EngB is a probable GTP-binding protein from bacteria. The site considered here is largely helical, with a short stretch of loop, and mixes aromatic and aliphatic side chains with charged ones. The binder is a nanobody, and both chains are numbered sequentially rather than by an antibody convention. All structures and effects on binding described below are computed, not measured.

Target sequence: MEFKKAHFVTGAPSLDVCPDAYYPEICLAGRSNVGKSSLINALVNHKGLARTSNTPGKTQQMNYYLVDDKAYLVDLPGFGYAKVSKKERERWGRDIREYLLERTTLRLVVHLVDIRHKPSKLDEEFFYWLGANRLPFIVVLSKGDKISRNKRQQSKARVKRILDEMNIEVPIVISSVKEDIGTSEVKDLISEFVS

Starting nanobody: QVQLVESGGGSAQPGGSLRLSCAVSGSINDIPAVGWFRQAPGKQRELVARIDLIYGKPNYADSVKGRFTISRDNGWNTVYLQSNSLKPEDSAVYYCNVVLINLGFEDHDEYWGQGTQVTVSS

Backbone model:
């Protein structure tokens, strides 16, 4: 894929209203504010394409973008947002689980972690869950420009050890949208999984 | 939805052994932790043993440490509690517990079995 064209297609709150499973799909996951929208925009070189809703109480959705008329990028809602009831969080978790397990065209999960921090308990549970279900994924350590090169390598090694303890071996990419680090490597990995 | 079925309870003499089983139906891959709890008449339910499947070694209550072993059969979705050197104070209803991941949130669902009685003669 060349990542030359992209446009918003739709927002889907659950699997049953996702677009027809015609194109291969890559989804992006991670905690809120981890830089997921910035990464999407950098991948397709389109400022402002991916946006987050600021409306309180609005239902979170999976946002579909068609890239190069060949593949979907699917922006999952951010982990850990707190402004909804426990019942709504439980329903949302079930809807995302259903998408990940049953979406036949899903080829890769791109999971973002802010490089400045140890992966959260939510990140680690997600790694475990992805591995247990044999779902292909990569880890992107975002905001690499915020720490030194030596600290970047320390963070990557920490994530590697966490994944090793779970018997998981997947690519770990350091990225910075601000300094254009790792974007080309993420594109290459995405292109590999959609071919 | 997860369903839990305990078995293996019954009567034992002091110093005897029982092996409790918990059959878990549903998606076992969503379960980061499994455990056994017990409740004697007039007492609160207490943890006996737990496996944290993400990181950890089994964890045991002090009262059963060295006597009980929790384990899991990955091929059969079954959790076991091997209960050796039984004492009268081990008499209780034993419950299997699983915790389900709620993807993206810390508020996990918990599921409990109906319980199996263990009675150790005095």
């Amino acid at each position: 894929m060349e990542f030359k064209k992209a446009h918003f297609v739709t927002g889907a709150p659950s699997l049953d209203v996702c677009p027809d499973a015609y194109y291969p799909e890559i989804c992006l996951a991670g905690r809120s504010n981890v830089g997921k929208s910035s990464l999407i925009n950098a991948l397709v070189n389109h400022k402002g394409l991916a946006r987050t809703s600021n409306t309180p109480g609005k239902t979170q959705q999976m946002n579909y973008y068609l890239v190069d008329d060949k593949a979907y990028l699917v922006d999952l809602p951010g982990f850990g947002y707190a402004k909804v009831s426990k019942k709504e969080r439980e329903r949302w978790g079930r809807d995302i689980r259903e998408y990940l397990l049953e979406r036949t065209t899903l080829r890769l999960v791109v999971h973002l972690v802010d490089i400045r921090h140890k992966p959260s308990k939510l990140d680690e549970e997600f790694f475990y869950w992805l591995g247990a279900n044999r779902l292909p994924f990569i880890v992107v350590l975002s905001k690499g420009d915020k720490i030194s090169r030596n600290k970047r390598q320390q963070s990557k090694a920490r994530v590697k050890r966490i994944l090793d303890e779970m018997n998981i071996e997947v690519p770990i990419v350091i990225s910075s949208v601000k300094e254009d680090i790792g974007t080309s490597e993420v594109k290459d990995l995405i292109s590999e999984f959609v071919s | 939805q997860v369903q839990l079925v305990e078995s293996g309870g019954g009567s034992a003499q002091p110093g005897g052994s029982l092996r409790l089983s918990c059959a878990v139906s549903g998606s076992i891959n969503d379960i980061p932790a499994v455990g056994w709890f017990r409740q004697a008449p007039g007492k609160q339910r207490e943890l006996v043993a737990r496996i944290d499947l993400i990181y950890g070694k089994p964890n045991y209550a002090d009262s059963v440490k060295g006597r009980f072993t929790i384990s899991r059969d990955n091929g059969w979705n079954t959790v076991y509690l091997q209960s050796n050197s039984l004492k009268p104070e081990d008499s209780a209803v034993y419950y299997c517990n699983v915790v389900l991941i709620n993807l993206g949130f810390e508020d996990h669902d918990e599921y409990w079995g109906q319980g199996t009685q263990v009675t150790v003669s005095s």

In the starting model, CDR1 meets target R97, Y128, W129, A132 and N133, while CDR2 lies against target E124, E125, Y128 and M166. CDR3 reaches from target G80 and R89 across to F126 and W129. Each mutant is made from the template, the best design up to that point.

## Mutant 1: P32->H/I54->M/H108->Y

Built from the starting nanobody, P32->H/I54->M/H108->Y is predicted to bind neither more strongly nor more weakly. Binder H32 settles against target E125, and M54 adds target E124 and M166 to the contacts of isoleucine. However, Y108 loses the histidine's hydrogen bond to target E125, and binder I31 and I101 let go of target Y128. Gains and losses may cancel, and the template is unchanged.

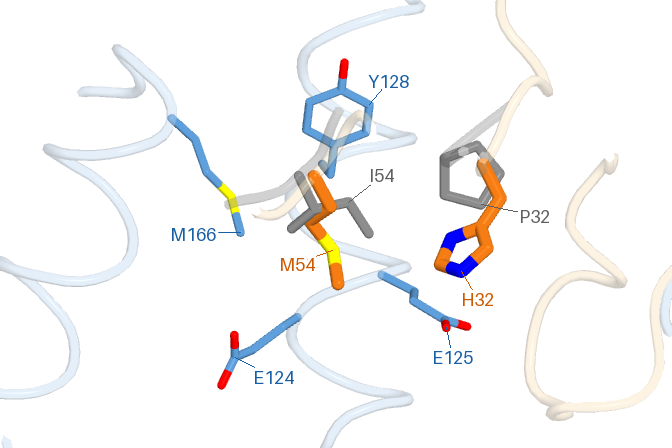
I54->M and P32->H beside target E124, E125, Y128 and M166, with old side chains gray, new ones orange and target residues blue. Only one of the repeated predictions is pictured each time, with dashes for its possible hydrogen bonds; a bond that most other predictions lack is treated as absent in the text.

## Mutant 2: P32->K/V34->L/Y55->F

For P32->K/V34->L/Y55->F, the result is a large improvement in predicted binding. Where binder P32 only grazes target Y128, K32 rests on target E125, placing a positive side chain by an acidic one. Binder F55 stays against target E124 but loses its hydrogen bond there and its contact with M166. Binder position 34 makes no stable contact in either form. Charge complementarity is a plausible cause, though this mutant cannot separate the mutations. All three enter the template.

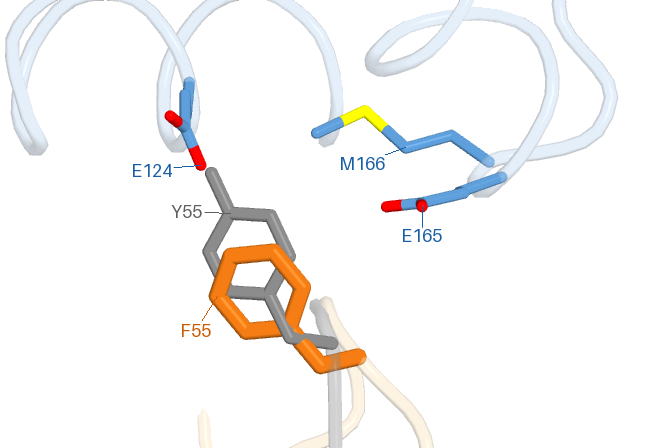
Y55->F near target E124, E165 and M166.

## Mutant 3: N29->S/L103->E/F105->D

With N29->S/L103->E/F105->D, computed binding deteriorates sharply, and the mutations are dropped. In the template, binder N29 hydrogen-bonds to target N133, L103 nestles among target R97, F126 and W129, and F105 covers target G80, R89 and W92. The mutant cannot be placed reliably, so its contacts are unknown. Burying carboxylates in place of hydrophobic groups is probably costly, even near arginines.

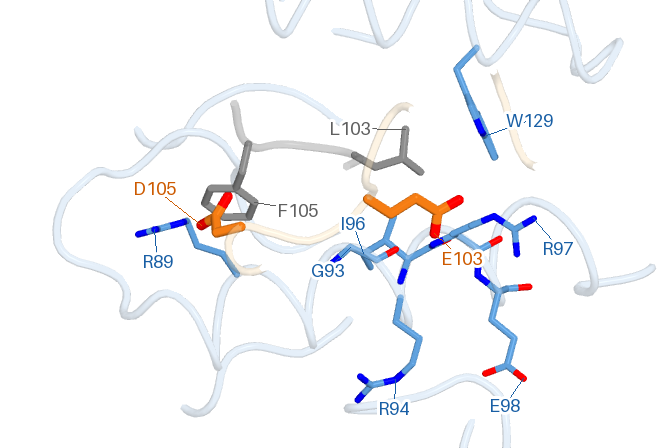
L103->E and F105->D laid onto the template's pose, near target R89, G93, I96, R97 and W129.

## Mutant 4: N102->I

The N102->I mutant is expected to bind about as well as the template. In CDR3, N102 only brushes target R89, E90 and G93, whereas isoleucine lies against E90. Binder F105 also gains target Y81, but binder H108 loses its hydrogen bond to target E125. The exchange appears even, and the template keeps asparagine.

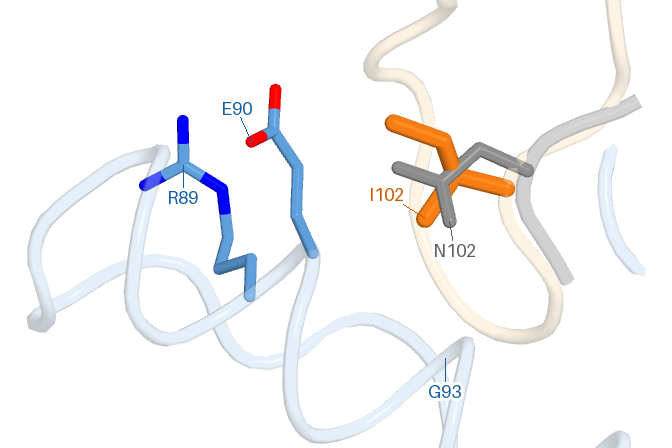
N102->I beside target R89, E90 and G93.

## Mutant 5: S27->T/L53->F/L103->I

In this binder, S27->T/L53->F/L103->I does not appreciably alter predicted binding and is not retained. Binder position 27 remains at the fringe of target R97, and position 53 stays on target Y128. Binder I103 preserves the leucine's contacts and adds target F79, suggesting that this hydrophobic patch accepts either aliphatic shape.

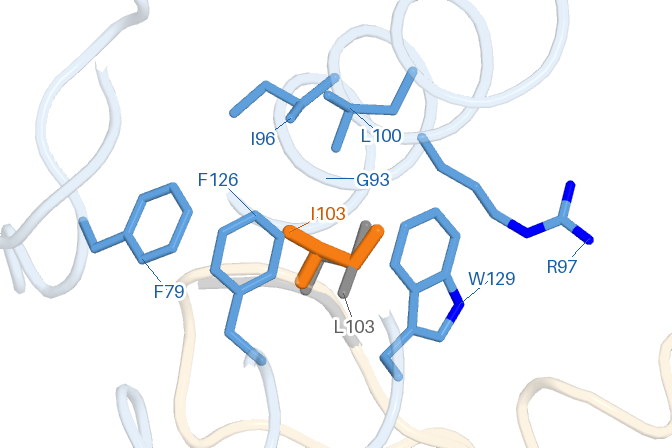
L103->I among target F79, I96, R97, F126 and W129.

## Mutant 6: K32->H

The K32->H mutant is modelled as a weaker binder than the template, so lysine stays. Histidine still lies against target E125 and even forms a hydrogen bond with it. It is mostly uncharged at neutral pH, however, which suggests that a positive charge near this glutamate is worth more than the added bond.

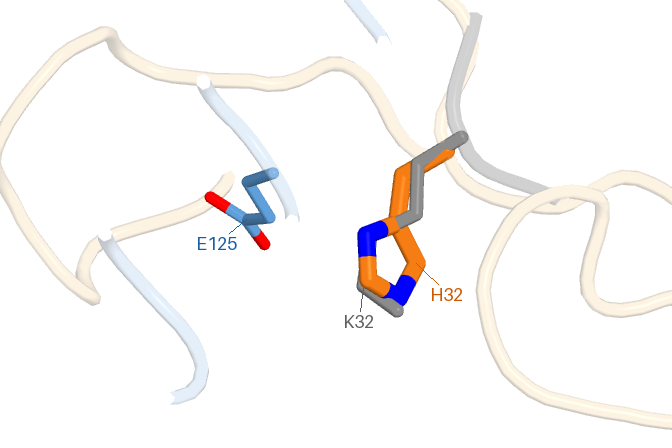
K32->H next to target E125.

## Mutant 7: E106->L

For E106->L, the prediction is that binding holds steady. Binder E106 leans on target L122, and leucine keeps this contact while reaching target K121. The extra hydrophobic surface brings no evident benefit at this CDR3 position, and glutamate remains.

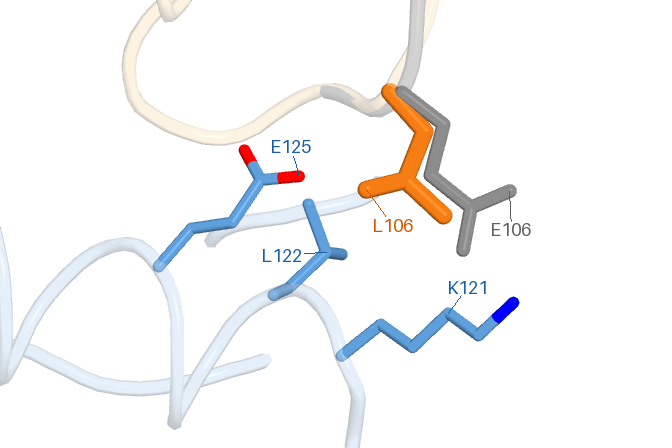
E106->L near target K121, L122 and E125.

## Mutant 8: L103->W

With L103->W, predicted binding deteriorates relative to the template. Tryptophan retains target R97, F126 and W129 and adds target F79, I96 and L100, but binder D107 loses its salt bridge to target R89. The bulky ring may fit only by shifting the rest of CDR3, so a wider footprint need not be a better one. Leucine is kept.

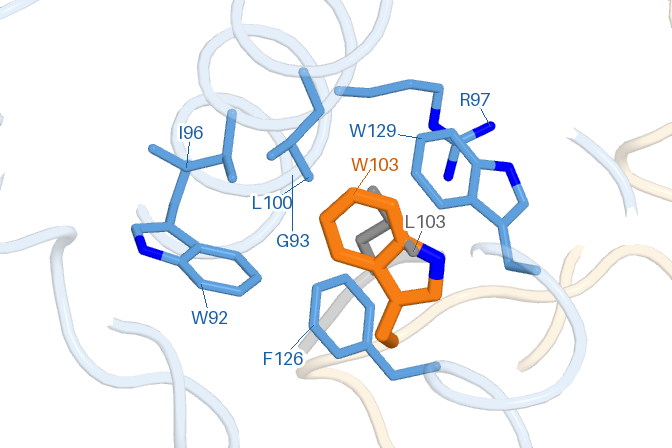
L103->W among target I96, R97, L100, F126 and W129.

## Mutant 9: I31->V/G104->E/E106->D

The I31->V/G104->E/E106->D mutant is expected to bind far less avidly and is set aside. In the template, binder I31 skims target Y128, G104 forms a backbone hydrogen bond with target G80, and E106 touches target L122. No dependable arrangement emerges for the mutant, so contacts cannot explain the loss. One possibility is that glutamate at 104 adds unwelcome bulk and charge to an already acidic loop near target E90.

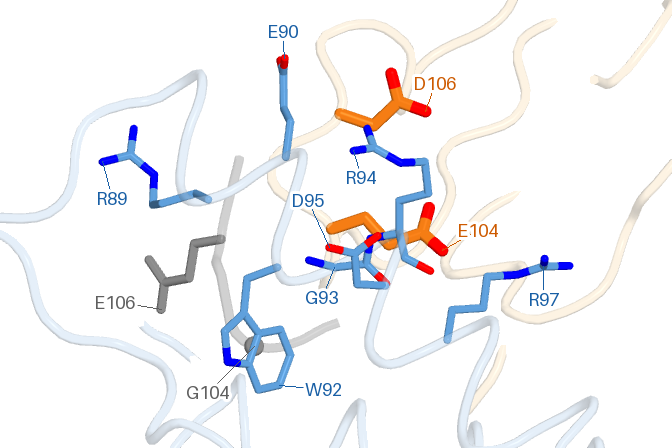
G104->E and E106->D superimposed on the template's pose, near target R89, E90, W92, G93 and R97.

## Mutant 10: D30->G

In this binder, D30->G greatly reduces computed binding and is rejected. The CDR1 aspartate lies against target R97, forms a salt bridge with it and hydrogen-bonds to target W129. Glycine keeps only a glancing contact with W129, and neighbouring binder N29 trades its hydrogen bond to target N133 for a backbone bond with W129. The aspartate thus appears to anchor CDR1.

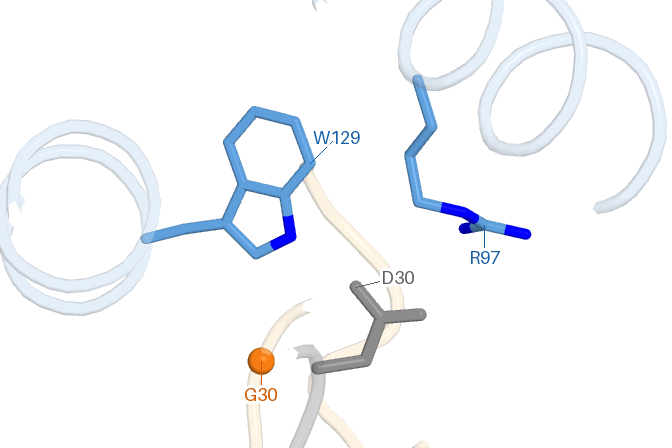
D30->G beside target R97 and W129.

## Mutant 11: D30->E/I54->L/G104->S

The D30->E/I54->L/G104->S mutant is predicted to be much the weaker binder, and the template stands. The original residues engage target R97 and W129 (D30), E125 and Y128 (I54), and G80 (G104), but the mutant's placement is too uncertain for comparison. A longer acid at position 30 could spoil the anchor's geometry, although none of these modest changes is tested alone here.

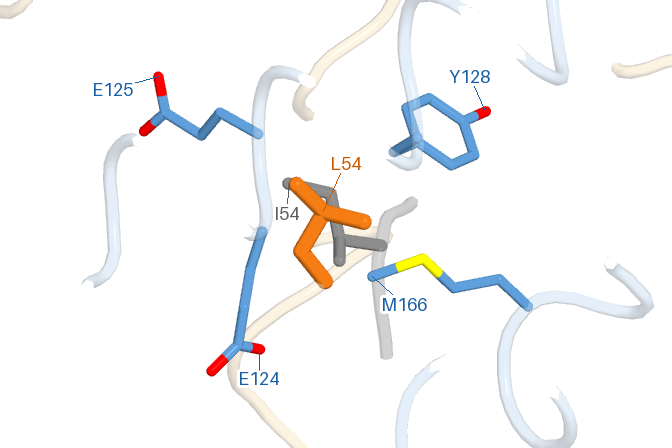
I54->L near target E124, E125, Y128 and M166.

## Mutant 12: L34->V/F55->Y/E106->S

For L34->V/F55->Y/E106->S, modelled binding holds steady, and nothing is carried forward. Binder Y55 regains its hydrogen bond to target E124, S106 nearly loses touch with target L122, and V34 has no lasting contact. Because two mutations from mutant 2 are reversed at no apparent cost, K32 is the likeliest source of that earlier gain, provided E106->S masks nothing.

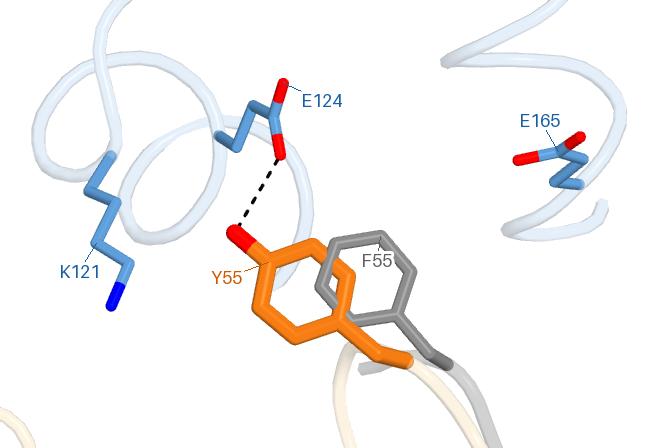
F55->Y near target K121, E124 and E165.

## Mutant 13: D30->S

With D30->S, computed binding falls below that of the template. Serine touches target W129 and hydrogen-bonds to target N133, but gives up the salt bridge to R97 and the hydrogen bond to W129. The penalty is milder than with glycine, so a small polar group may compensate in part. Aspartate stays.

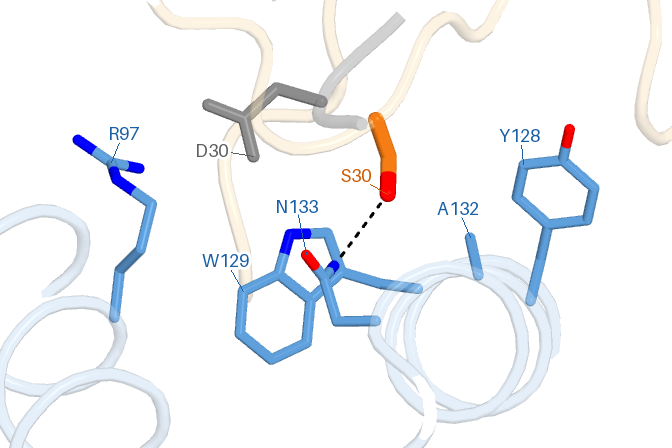
D30->S among target R97, W129, A132 and N133.

## Mutant 14: G104->S

The G104->S mutant is expected to bind about as well as the template, which keeps glycine. Serine exchanges the backbone hydrogen bond to target G80 for contact with target R89. Binder F105 moves from target R89 and W92 to F79, while binder L103 gains target G93 and I96. The loop seems able to accommodate a small side chain, so serine alone is unlikely to explain mutant 11.

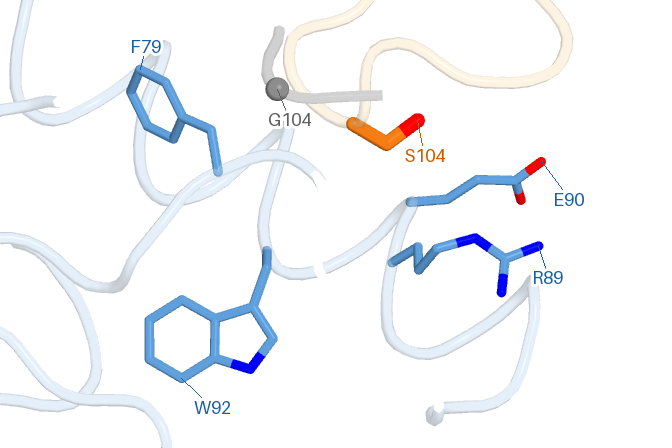
G104->S near target F79, R89, E90 and W92.

## Mutant 15: F105->I

In this binder, F105->I boosts predicted binding and joins the template. Phenylalanine spans target G80, R89 and W92, whereas isoleucine sits against R89 and E90. Elsewhere, binder N29 gains target A132 and binder F55 gains target I162, although G104 loses its bond to target G80. A smaller branched side chain may suit the aliphatic stems of R89 and E90 and let the other loops settle more closely.

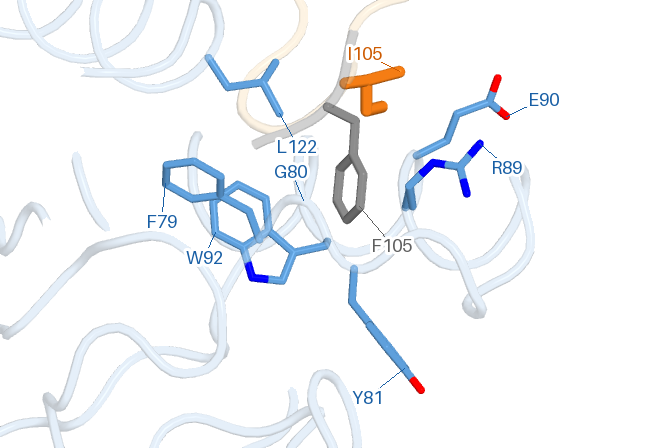
F105->I among target G80, R89, E90 and W92.

## Mutant 16: P58->I/L100->T/N102->I

Built on this new template, P58->I/L100->T/N102->I is predicted to be the stronger binder, and all three mutations are kept. Binder I102 rests on target E90, replacing the asparagine's faint contact with target E125, while binder positions 58 and 100 make no persistent contact before or after. Binder K32 now forms a salt bridge with target E125, though binder D107 approaches the like charge of target E90. Since N102->I alone is neutral on an earlier template, the gain may arise indirectly through loop shape, and no single mutation can be credited.

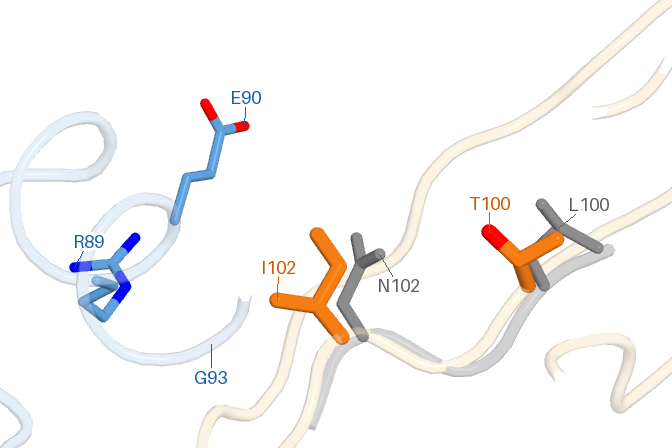
Binder N102->I and L100->T with target R89, E90 and G93.

## Mutant 17: S27->A/D30->Y/F55->W

For S27->A/D30->Y/F55->W, the result is a large fall in predicted binding, and the template is retained. Binder W55 touches the same target residues as phenylalanine (E124, I162, E165 and M166), and A27 loses only a marginal contact with target R97. Binder Y30 still lies on target R97 but lacks the salt bridge and the hydrogen bond to target W129. Given the single mutants at position 30, this loss is the probable cause.

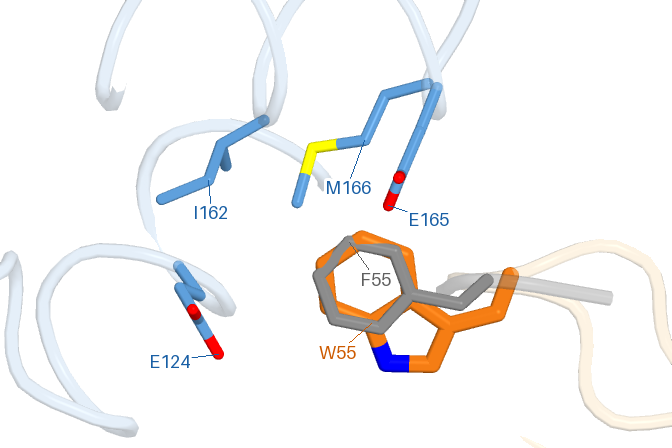
F55->W against target E124, I162, E165 and M166.

## What EngB wants from a binder

The best design is mutant 16, which has a confidently modelled interface and is predicted to bind far better than the starting nanobody. It carries P32->K/V34->L/Y55->F/P58->I/L100->T/N102->I/F105->I.

Final nanobody: QVQLVESGGGSAQPGGSLRLSCAVSGSINDIKALGWFRQAPGKQRELVARIDLIFGKINYADSVKGRFTISRDNGWNTVYLQSNSLKPEDSAVYYCNVVTIILGIEDHDEYWGQGTQVTVSS

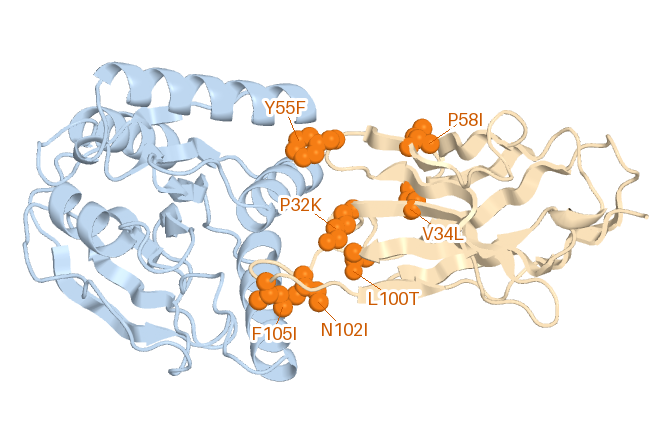
The final complex, with the target pale blue, the binder pale orange and side chains that differ from the start as orange spheres.

The predictions favor complementary charges in CDR1: aspartate at binder position 30 for target R97 and W129, and lysine at 32 for target E125. In CDR3 they favor medium-sized aliphatic side chains, with leucine or isoleucine at 103 against target R97, F126 and W129, and isoleucine at 105 against target R89 and E90. Glycine or serine fits between them. Hydrophobic CDR2 residues at 53 to 55 cover target Y128 and the surface from E124 to M166, while binder position 106 accepts varied side chains.

The predictions disfavor replacing binder D30, exchanging K32 for histidine and enlarging L103 to tryptophan. Acidic residues at binder positions 103 to 105 also look unfavorable, although that evidence comes only from combined mutations. At this site, matching charge and size appears to matter more than adding contacts.